The target is enoyl-CoA hydratase from the Fusarium solani species complex.

Target sequence: MDPPKFKNLTLEVVDGAIAIVTLRREFSANSLHPDLLIEWIAAMRWVIAVPEISVVVQTSAGKFFCTGMDFDNWPPPKDELAENMDSFIANFKVLNELLITCDKVLIAAVNGPCAGYGVTCLALYDLVYAVPSSYYFCPFLKWGFSAEGCSTLTFPQIMGHQKASALLLAGERMSAEELSAAGLITKVVGENSLMKDVMEVATRISRCPPGAPAATKNLMLTNNRERLLSINALECVVLRTRLHDPACQAAAAAFTERKKKRASNASRL

Starting nanobody, numbered sequentially along the chain: QVQLVESGGGLVQPGRSLRLSCAASGYNIMGDVAAWYRQAPGKQRELVASIEEFDELIYADSVKGRFTISRDNGKNTVYLQMNSLKPEDTAVYYCNVDDDNYWGQGTQVTVSS

Structure prediction before any mutation:
Amino acid sequence: MDPPKFKNLTLEVVDGAIAIVTLRREFSANSLHPDLLIEWIAAMRWVIAVPEISVVVQTSAGKFFCTGMDFDNWPPPKDELAENMDSFIANFKVLNELLITCDKVLIAAVNGPCAGYGVTCLALYDLVYAVPSSYYFCPFLKWGFSAEGCSTLTFPQIMGHQKASALLLAGERMSAEELSAAGLITKVVGENSLMKDVMEVATRISRCPPGAPAATKNLMLTNNRERLLSINALECVVLRTRLHDPACQAAAAAFTERKKKRASNASRL
Amino acid sequence: QVQLVESGGGLVQPGRSLRLSCAASGYNIMGDVAAWYRQAPGKQRELVASIEEFDELIYADSVKGRFTISRDNGKNTVYLQMNSLKPEDTAVYYCNVDDDNYWGQGTQVTVSS
Repeated sequence: MDPPKFKNLTLEVVDGAIAIVTLRREFSANSLHPDLLIEWIAAMRWVIAVPEISVVVQTSAGKFFCTGMDFDNWPPPKDELAENMDSFIANFKVLNELLITCDKVLIAAVNGPCAGYGVTCLALYDLVYAVPSSYYFCPFLKWGFSAEGCSTLTFPQIMGHQKASALLLAGERMSAEELSAAGLITKVVGENSLMKDVMEVATRISRCPPGAPAATKNLMLTNNRERLLSINALECVVLRTRLHDPACQAAAAAFTERKKKRASNASRL
Repeated sequence: QVQLVESGGGLVQPGRSLRLSCAASGYNIMGDVAAWYRQAPGKQRELVASIEEFDELIYADSVKGRFTISRDNGKNTVYLQMNSLKPEDTAVYYCNVDDDNYWGQGTQVTVSS
């Protein structure tokens, strides 16, 4: 049972029962490059297909957990623009479907700051452990985007409409402690003990009788899985419309241009 | 109401150091673009240093290796450590957050014998 090898993440199996998926695009703060998204889907499909694996731990290398869509190279070349957006959204929908329908226990080990999908995806995990220094924000409206990752359903369910609006409408930045109090984060753990604490929980779950964790998880999700699949599809339709809107494209380009203008001084050595 | 208050400026001799602070209120700077700009008399405002989202650092060539920008999220404060100061660094220094949207009123730095 040798897991596949990837360029932008690593996948390893511990004790034959625990899969660890580690995002490895540290140089871009683990932003969602299209290749990373394809590999993440492939990793999840492989893990789901291995019946001996009962727990999946999602973490990242470096300072950041995941910062969402990669804007450093946005927009893509004009001749690829529409197809690249549609392909990205299609793969994004698939990753969410895999997380929503997974019968294995999903644990997020949040090693650092999260933005965009890095925040919204956390509600698709069963357990979320985070370091105290992590911070969270969803800059969807600043970019002209709409919310995704099922967050338009999950965040109001978890924290109520007003706190969800602070993240999704106001773009407010929240601490790990604020999101623990709001119910998105299961527990804030020590800065240097994240993986130790997560692996203790993962090991305990993995040693339960086969099938027992999935049985309880499936019952917990009985009333929500179809709603999650439906809102994922609707959010992707709305997001596609937003990404094709010239006003959205102009807003994203302007933000990227200001960053590039600042960076040009550093490259003039 | 968003307010940025710069402090730490003053008159110093060449070769000395200063640390500028920019305390933000009414706005949470965690993970946002934060920058220091400066404007000398008769000149245009120029970038000195920025922290981009997710801590990528940008420095003007004239200060690279001498100045360090940093951020303390717990204190909601941006810093500029200025070492090996030169007379050419004399300017009013302005803090900026939210990608050009919010500016402080400035703090004077004067480097002279």

All structures and binding effects described here are computed, not measured.

## Variant 1

The mutations p.Asn28Gln/p.Tyr59Val replace CDR1 and CDR2 residues that graze target Arg173 and Ala266, respectively. With both present, the binder's predicted hold stays about the same. Gln28 packs against Arg173 and hydrogen-bonds to its backbone, while Val59 reaches target Ser267 and Leu269. These contacts bring no evident gain, and the starting design remains the incumbent.

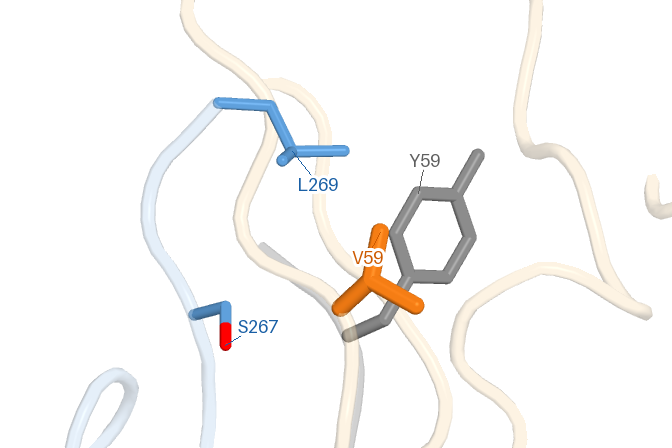
Mutation p.Tyr59Val near target Ser267 and Leu269, with the old side chain gray, the new one orange and target residues blue. The close-ups each come from a single predicted structure, whose polar contacts are dashed; the discussion ignores those that don't recur across predictions.

## Variant 2

In p.Gly31Tyr/p.Ile58Tyr, the glycine skirts target Tyr135, Phe137 and Arg173, and the isoleucine rests on target Arg262 and Ala263. Predicted binding is greatly reduced. No reliable pose emerges, perhaps because one or both sites lack room for a ring.

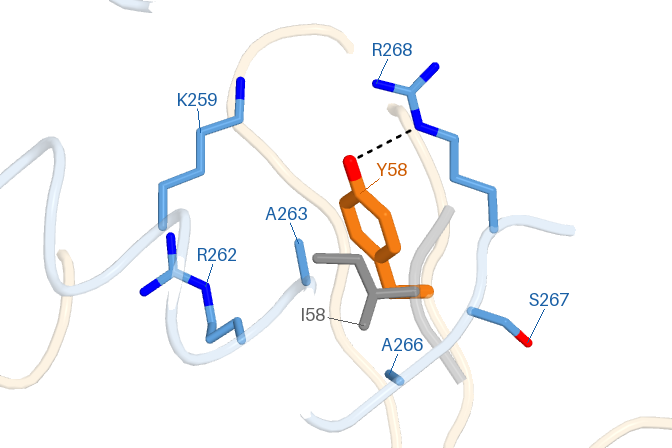
Mutation p.Ile58Tyr near target Arg262 and Ala263.

## Variant 3

Next comes p.Asp32Tyr/p.Phe54Gly/p.Asp55Phe/p.Asp100Ser. The aspartates respectively pair with target Arg173, pair with target Lys63 and brush target Arg258, while Phe54 lies against a patch including target Ala29, Phe64 and Phe137. In silico, this is a major downgrade. The complex cannot be modelled confidently, plausibly because two salt bridges and a large packing surface go at once.

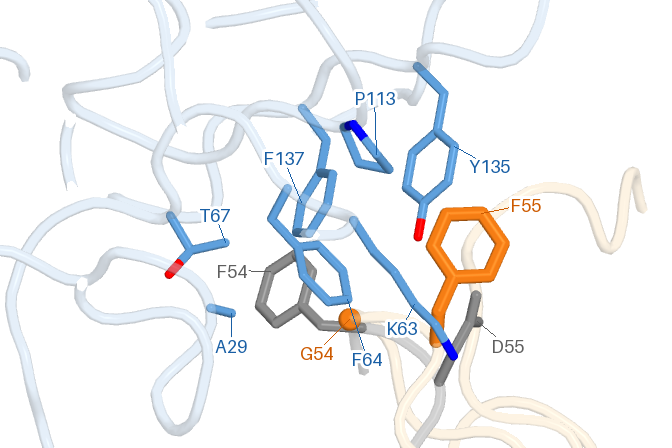
Mutations p.Asp55Phe/p.Phe54Gly near target Lys63, Phe64 and Phe137.

## Variant 4

The set p.Tyr27Ile/p.Asn28Gln/p.Phe54Arg/p.Asp100Glu alters the same phenylalanine, two CDR1 residues at the edge of target Arg173, and a CDR3 aspartate near target Arg258. Predicted binding improves over the incumbent.

Arg54 packs on target Ala29 and Thr67 and hydrogen-bonds to Thr67 and the Met69 backbone. The longer Glu100 forms a salt bridge with target Arg262, Gln28 bonds to the Arg173 backbone, and Ile27 makes no lasting contact. The added polar bonds probably help, though no mutation can be credited alone. All four are carried forward.

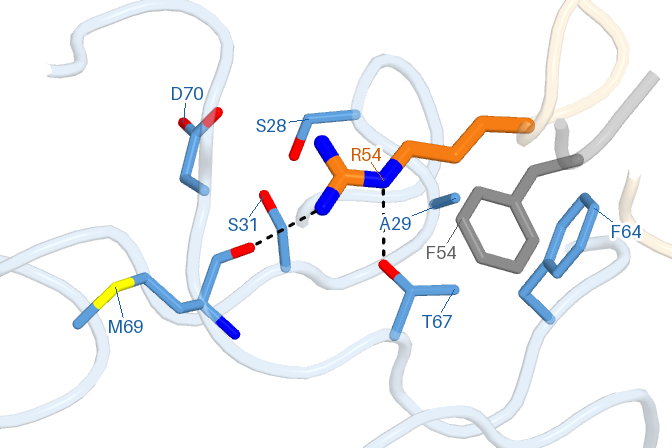
Mutation p.Phe54Arg near target Ala29, Thr67 and Met69.

## Variant 5

With p.Val33Asp/p.Arg54Thr, the binder changes a valine touching target Phe255 and the arginine bonded to target Thr67 and Met69. Once these are introduced, it is expected to bind far more weakly. No dependable pose results. Threonine probably lacks the reach of arginine, and aspartate may sit poorly against an aromatic ring.

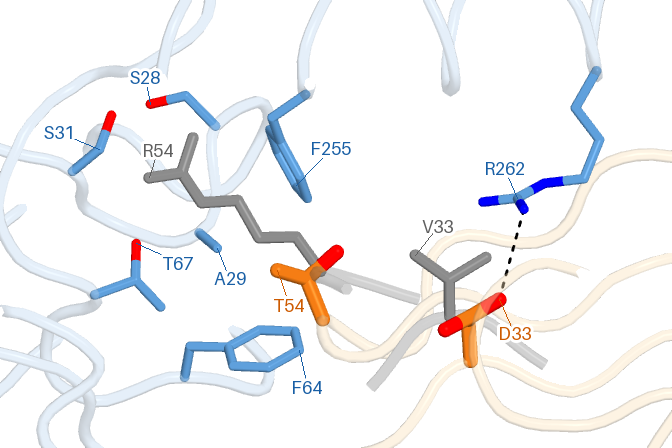
Mutations p.Arg54Thr/p.Val33Asp near target Thr67 and Phe255.

## Variant 6

In p.Met30Phe/p.Glu52Ser/p.Glu53Met/p.Asp55Glu, the methionine packs on target Tyr135 and Arg173, and the three CDR2 acids pair with target Arg262, Lys259 and Lys63, respectively. With these mutations, the modelled hold loosens.

Phe30 keeps the packing but not the backbone hydrogen bond to Arg173. Glu55 retains its salt bridge, Met53 moves to target Ala115 and Phe137, and Ser52 disengages. Binder Glu100 also loses Arg262, so weaker charge pairing is a likely cause.

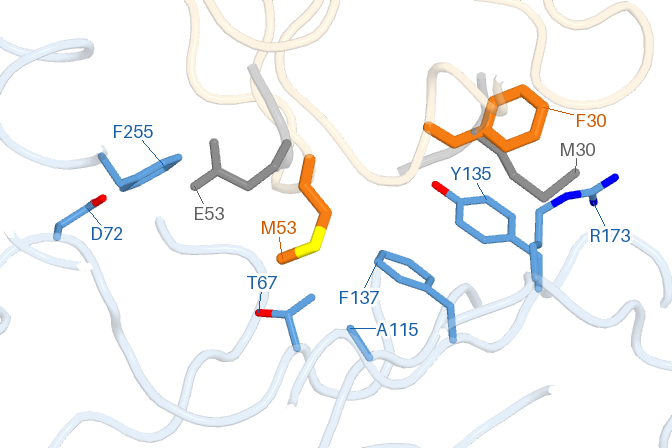
Mutations p.Glu53Met/p.Met30Phe near target Ala115, Tyr135, Phe137 and Arg173.

## Variant 7

The CDR3 pair p.Asp98Glu/p.Asn101Ser changes an aspartate bridged to target Lys142 and an asparagine with no stable target contact. Predicted binding is improved. Glu98, one methylene longer, pairs with target Arg173 instead, and binder Gln28 gains a backbone hydrogen bond to that arginine. Ser101 remains unengaged, so glutamate is the likelier contributor. Both mutations join the incumbent.

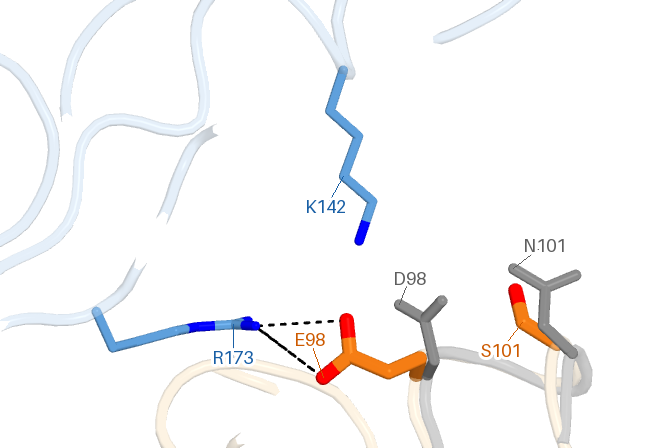
Mutations p.Asp98Glu/p.Asn101Ser with target Lys142 and Arg173.

## Variant 8

In p.Asp55Thr/p.Asp99Glu, the first aspartate pairs with target Lys63 and the second with target Arg258 and Arg262. The calculation shows a steep downgrade, with no trustworthy pose. Threonine cannot form a salt bridge, and glutamate may be too long to sit between the arginines. Either could be responsible.

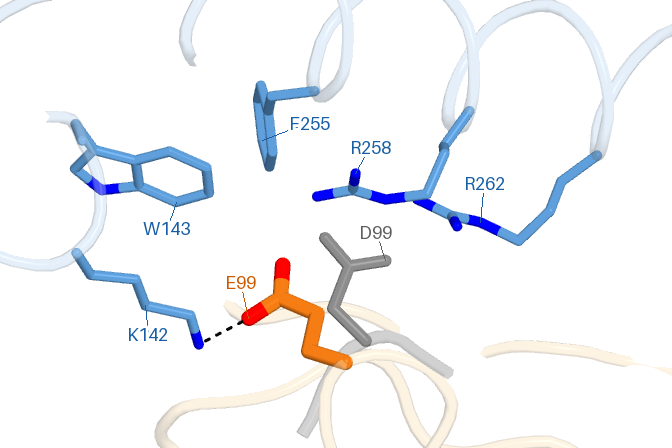
Mutation p.Asp99Glu near target Arg258 and Arg262.

## Variant 9

The mutations p.Glu53Ile/p.Tyr59Val replace a glutamate lying on target Phe255 and a tyrosine grazing target Ala266. Modelled binding surpasses that of the incumbent. Ile53 packs against both Phe71 and Phe255 of the target, rings that should suit a hydrocarbon better than a carboxylate. Val59 remains peripheral and gave no gain in variant 1, which points to isoleucine without proving it. Both are retained.

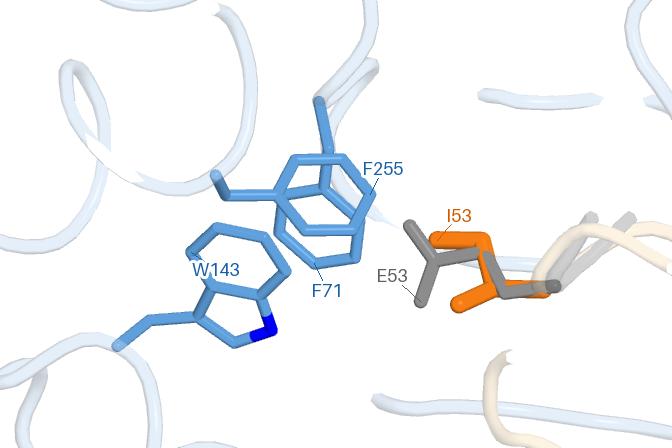
Mutation p.Glu53Ile near target Phe71 and Phe255.

## Variant 10

The set p.Asp32Tyr/p.Arg54Ser/p.Ile58Gln/p.Glu98Val alters two acids paired with target Arg173, of which Asp32 also engages target Lys142. Arg54 bonds to target Thr67, and Ile58 packs on target Lys259, Arg262 and Ala263. Once mutated, the nanobody is predicted to be a much weaker binder. It finds no convincing pose, possibly because Arg173 loses both acidic partners while the CDR2 contacts are disturbed.

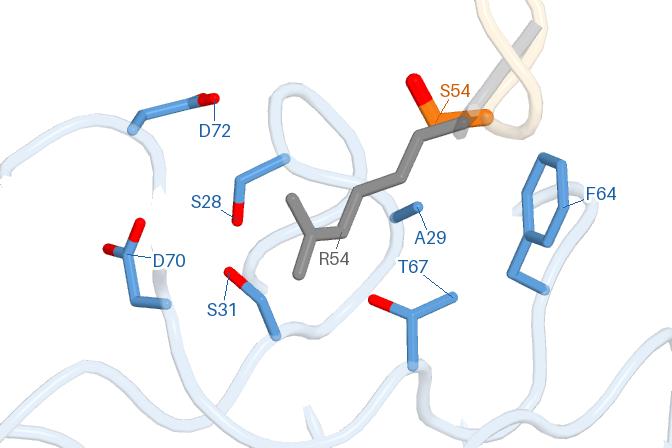
Mutation p.Arg54Ser near target Ala29 and Thr67.

## Variant 11

In p.Asp99Ser/p.Glu100Gln, both original CDR3 acids pack on target Arg258 and pair with target Arg262, and Asp99 also bridges to Arg258. With this pair of mutations, the predicted hold loosens sharply. Neither neutral replacement keeps a stable contact, and bonds from binder Gln28 and Glu98 to target Arg173 also vanish. Negative charge here appears to steady the wider interface.

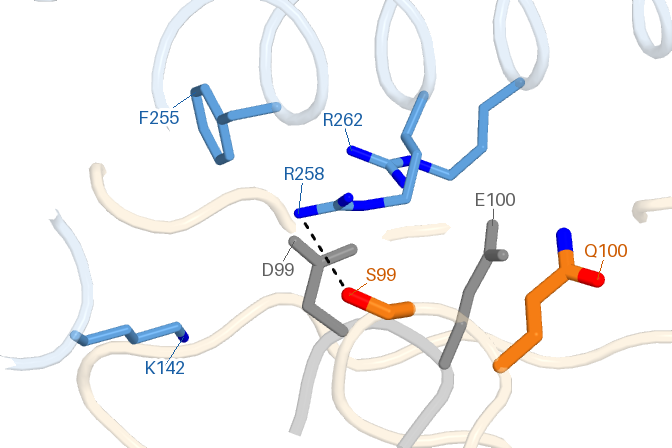
Mutations p.Asp99Ser/p.Glu100Gln near target Arg258 and Arg262.

## Variant 12

The pair p.Glu52Ser/p.Ile58Phe changes two CDR2 residues contacting target Lys259 and Arg262, the glutamate forming a salt bridge to the latter. Computed binding is heavily reduced, and the pose is unresolved. This echoes variants 6 and 2, suggesting that losing the acid, adding a ring against the target helix, or both are costly.

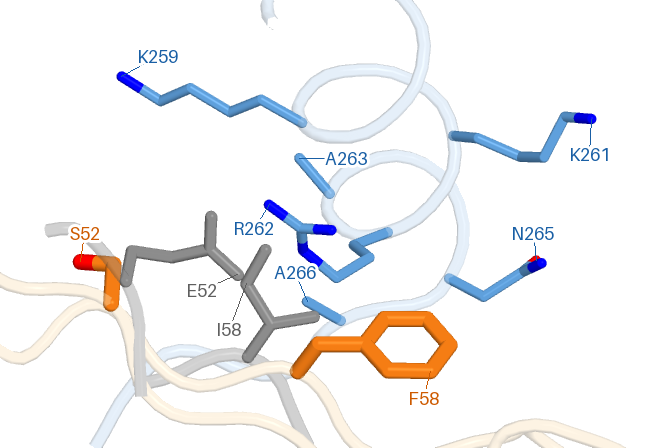
Mutations p.Ile58Phe/p.Glu52Ser near target Lys259, Arg262 and Ala263.

## Variant 13

In p.Val33Leu/p.Ser50Gly/p.Asp55Trp/p.Glu98Ile, the valine packs on target Arg262, the serine skims it, and the acids pair with target Lys63 and Arg173. In silico, the result is a severe downgrade. No credible complex forms. Trading two salt bridges for bulky nonpolar groups is a plausible cause.

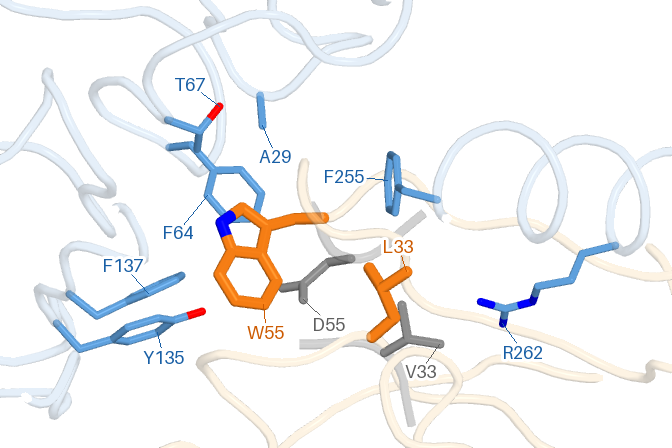
Mutations p.Asp55Trp/p.Val33Leu near target Phe64 and Arg262.

## Variant 14

The mutations p.Gly31Lys/p.Arg54Lys replace the glycine bordering target Arg173 and the arginine bonded to target Thr67 and Met69. Predicted binding falls far below that of the incumbent.

Lys31 bonds to the backbone of target Ala170, but Lys54 merely packs on Thr67, and binder Glu98 and Glu100 lose their salt bridges. Lysine may be unable to reproduce arginine's hydrogen bonds, and a positive charge near Arg173 may also interfere.

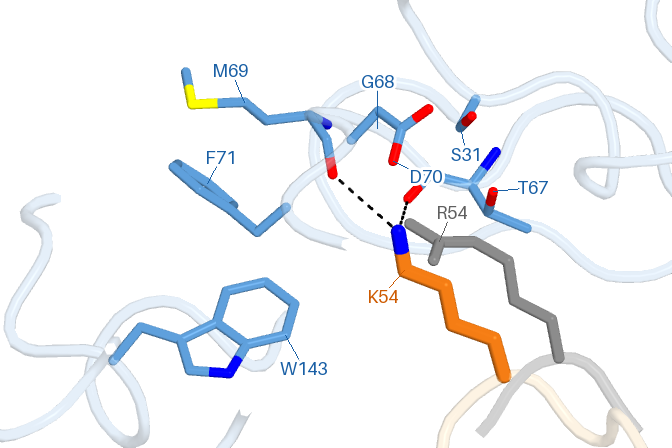
Mutation p.Arg54Lys near target Thr67 and Met69.

## Variant 15

In p.Asp55Val/p.Glu56Asp/p.Val59Ile/p.Glu98Pro, the three acids pair with target Lys63, Lys259 and Arg173, respectively, and the valine grazes target Ala266. Once these changes are made, the binder is expected to be far weaker. No pose is well supported, perhaps because two charges disappear and proline constrains CDR3.

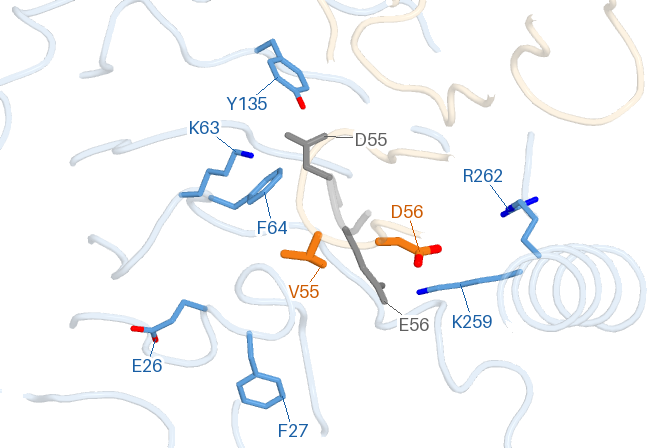
Mutations p.Asp55Val/p.Glu56Asp, laid onto the earlier design's pose, near target Lys63 and Lys259.

## Variant 16

The set p.Ser50Ala/p.Ile53Val/p.Glu56Gln/p.Glu98Trp changes the serine near target Arg262, the isoleucine on target Phe71 and Phe255, and the glutamates paired with target Lys259 and Arg173. With these in place, the predicted hold slackens.

Ala50 stays marginal, and the shorter Val53 loses Phe71. Gln56 and Trp98 pack on target Arg268 and Arg173, which apparently does not make up for the lost salt bridges.

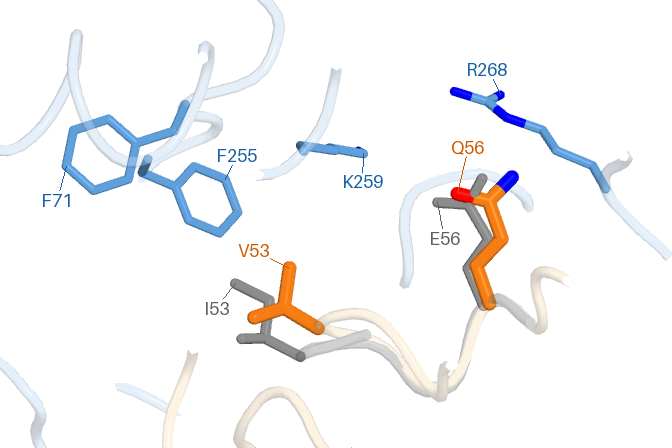
Mutations p.Glu56Gln/p.Ile53Val near target Phe71, Phe255, Lys259 and Arg268.

## What the target wants

The best design is variant 9, which includes the mutations of variants 4 and 7. It is predicted to bind far better than the starting nanobody, although confidence in its interface is only moderate.

Final sequence: QVQLVESGGGLVQPGRSLRLSCAASGIQIMGDVAAWYRQAPGKQRELVASIEIRDELIVADSVKGRFTISRDNGKNTVYLQMNSLKPEDTAVYYCNVEDESYWGQGTQVTVSS

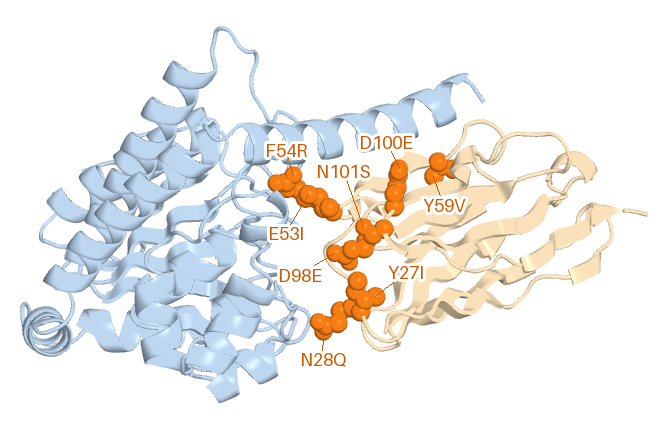
The final complex, with the target pale blue, the binder pale orange and side chains that differ from the start as orange spheres.

The predictions favor an acidic binder facing the target's basic residues. Binder Asp32 and Glu98 engage target Arg173, with Asp32 also reaching Lys142. Binder Glu52, Asp99 and Glu100 gather around target Arg258 and Arg262, while Asp55 and Glu56 pair with target Lys63 and Lys259.

Among these charges, the models prefer binder Ile53 against target Phe71 and Phe255, Ile58 and Val33 against the helix bearing Arg262, and Arg54 bonded to the Thr67 loop. Binder Gln28 and Met30 add packing and backbone hydrogen bonds at target Arg173.

The predictions disfavor neutralizing the salt-bridging acids of this design, enlarging binder Gly31, placing a ring at position 58, or exchanging Arg54 for lysine or a small residue. Because every variant combines mutations, these preferences are inferred from patterns rather than established one position at a time.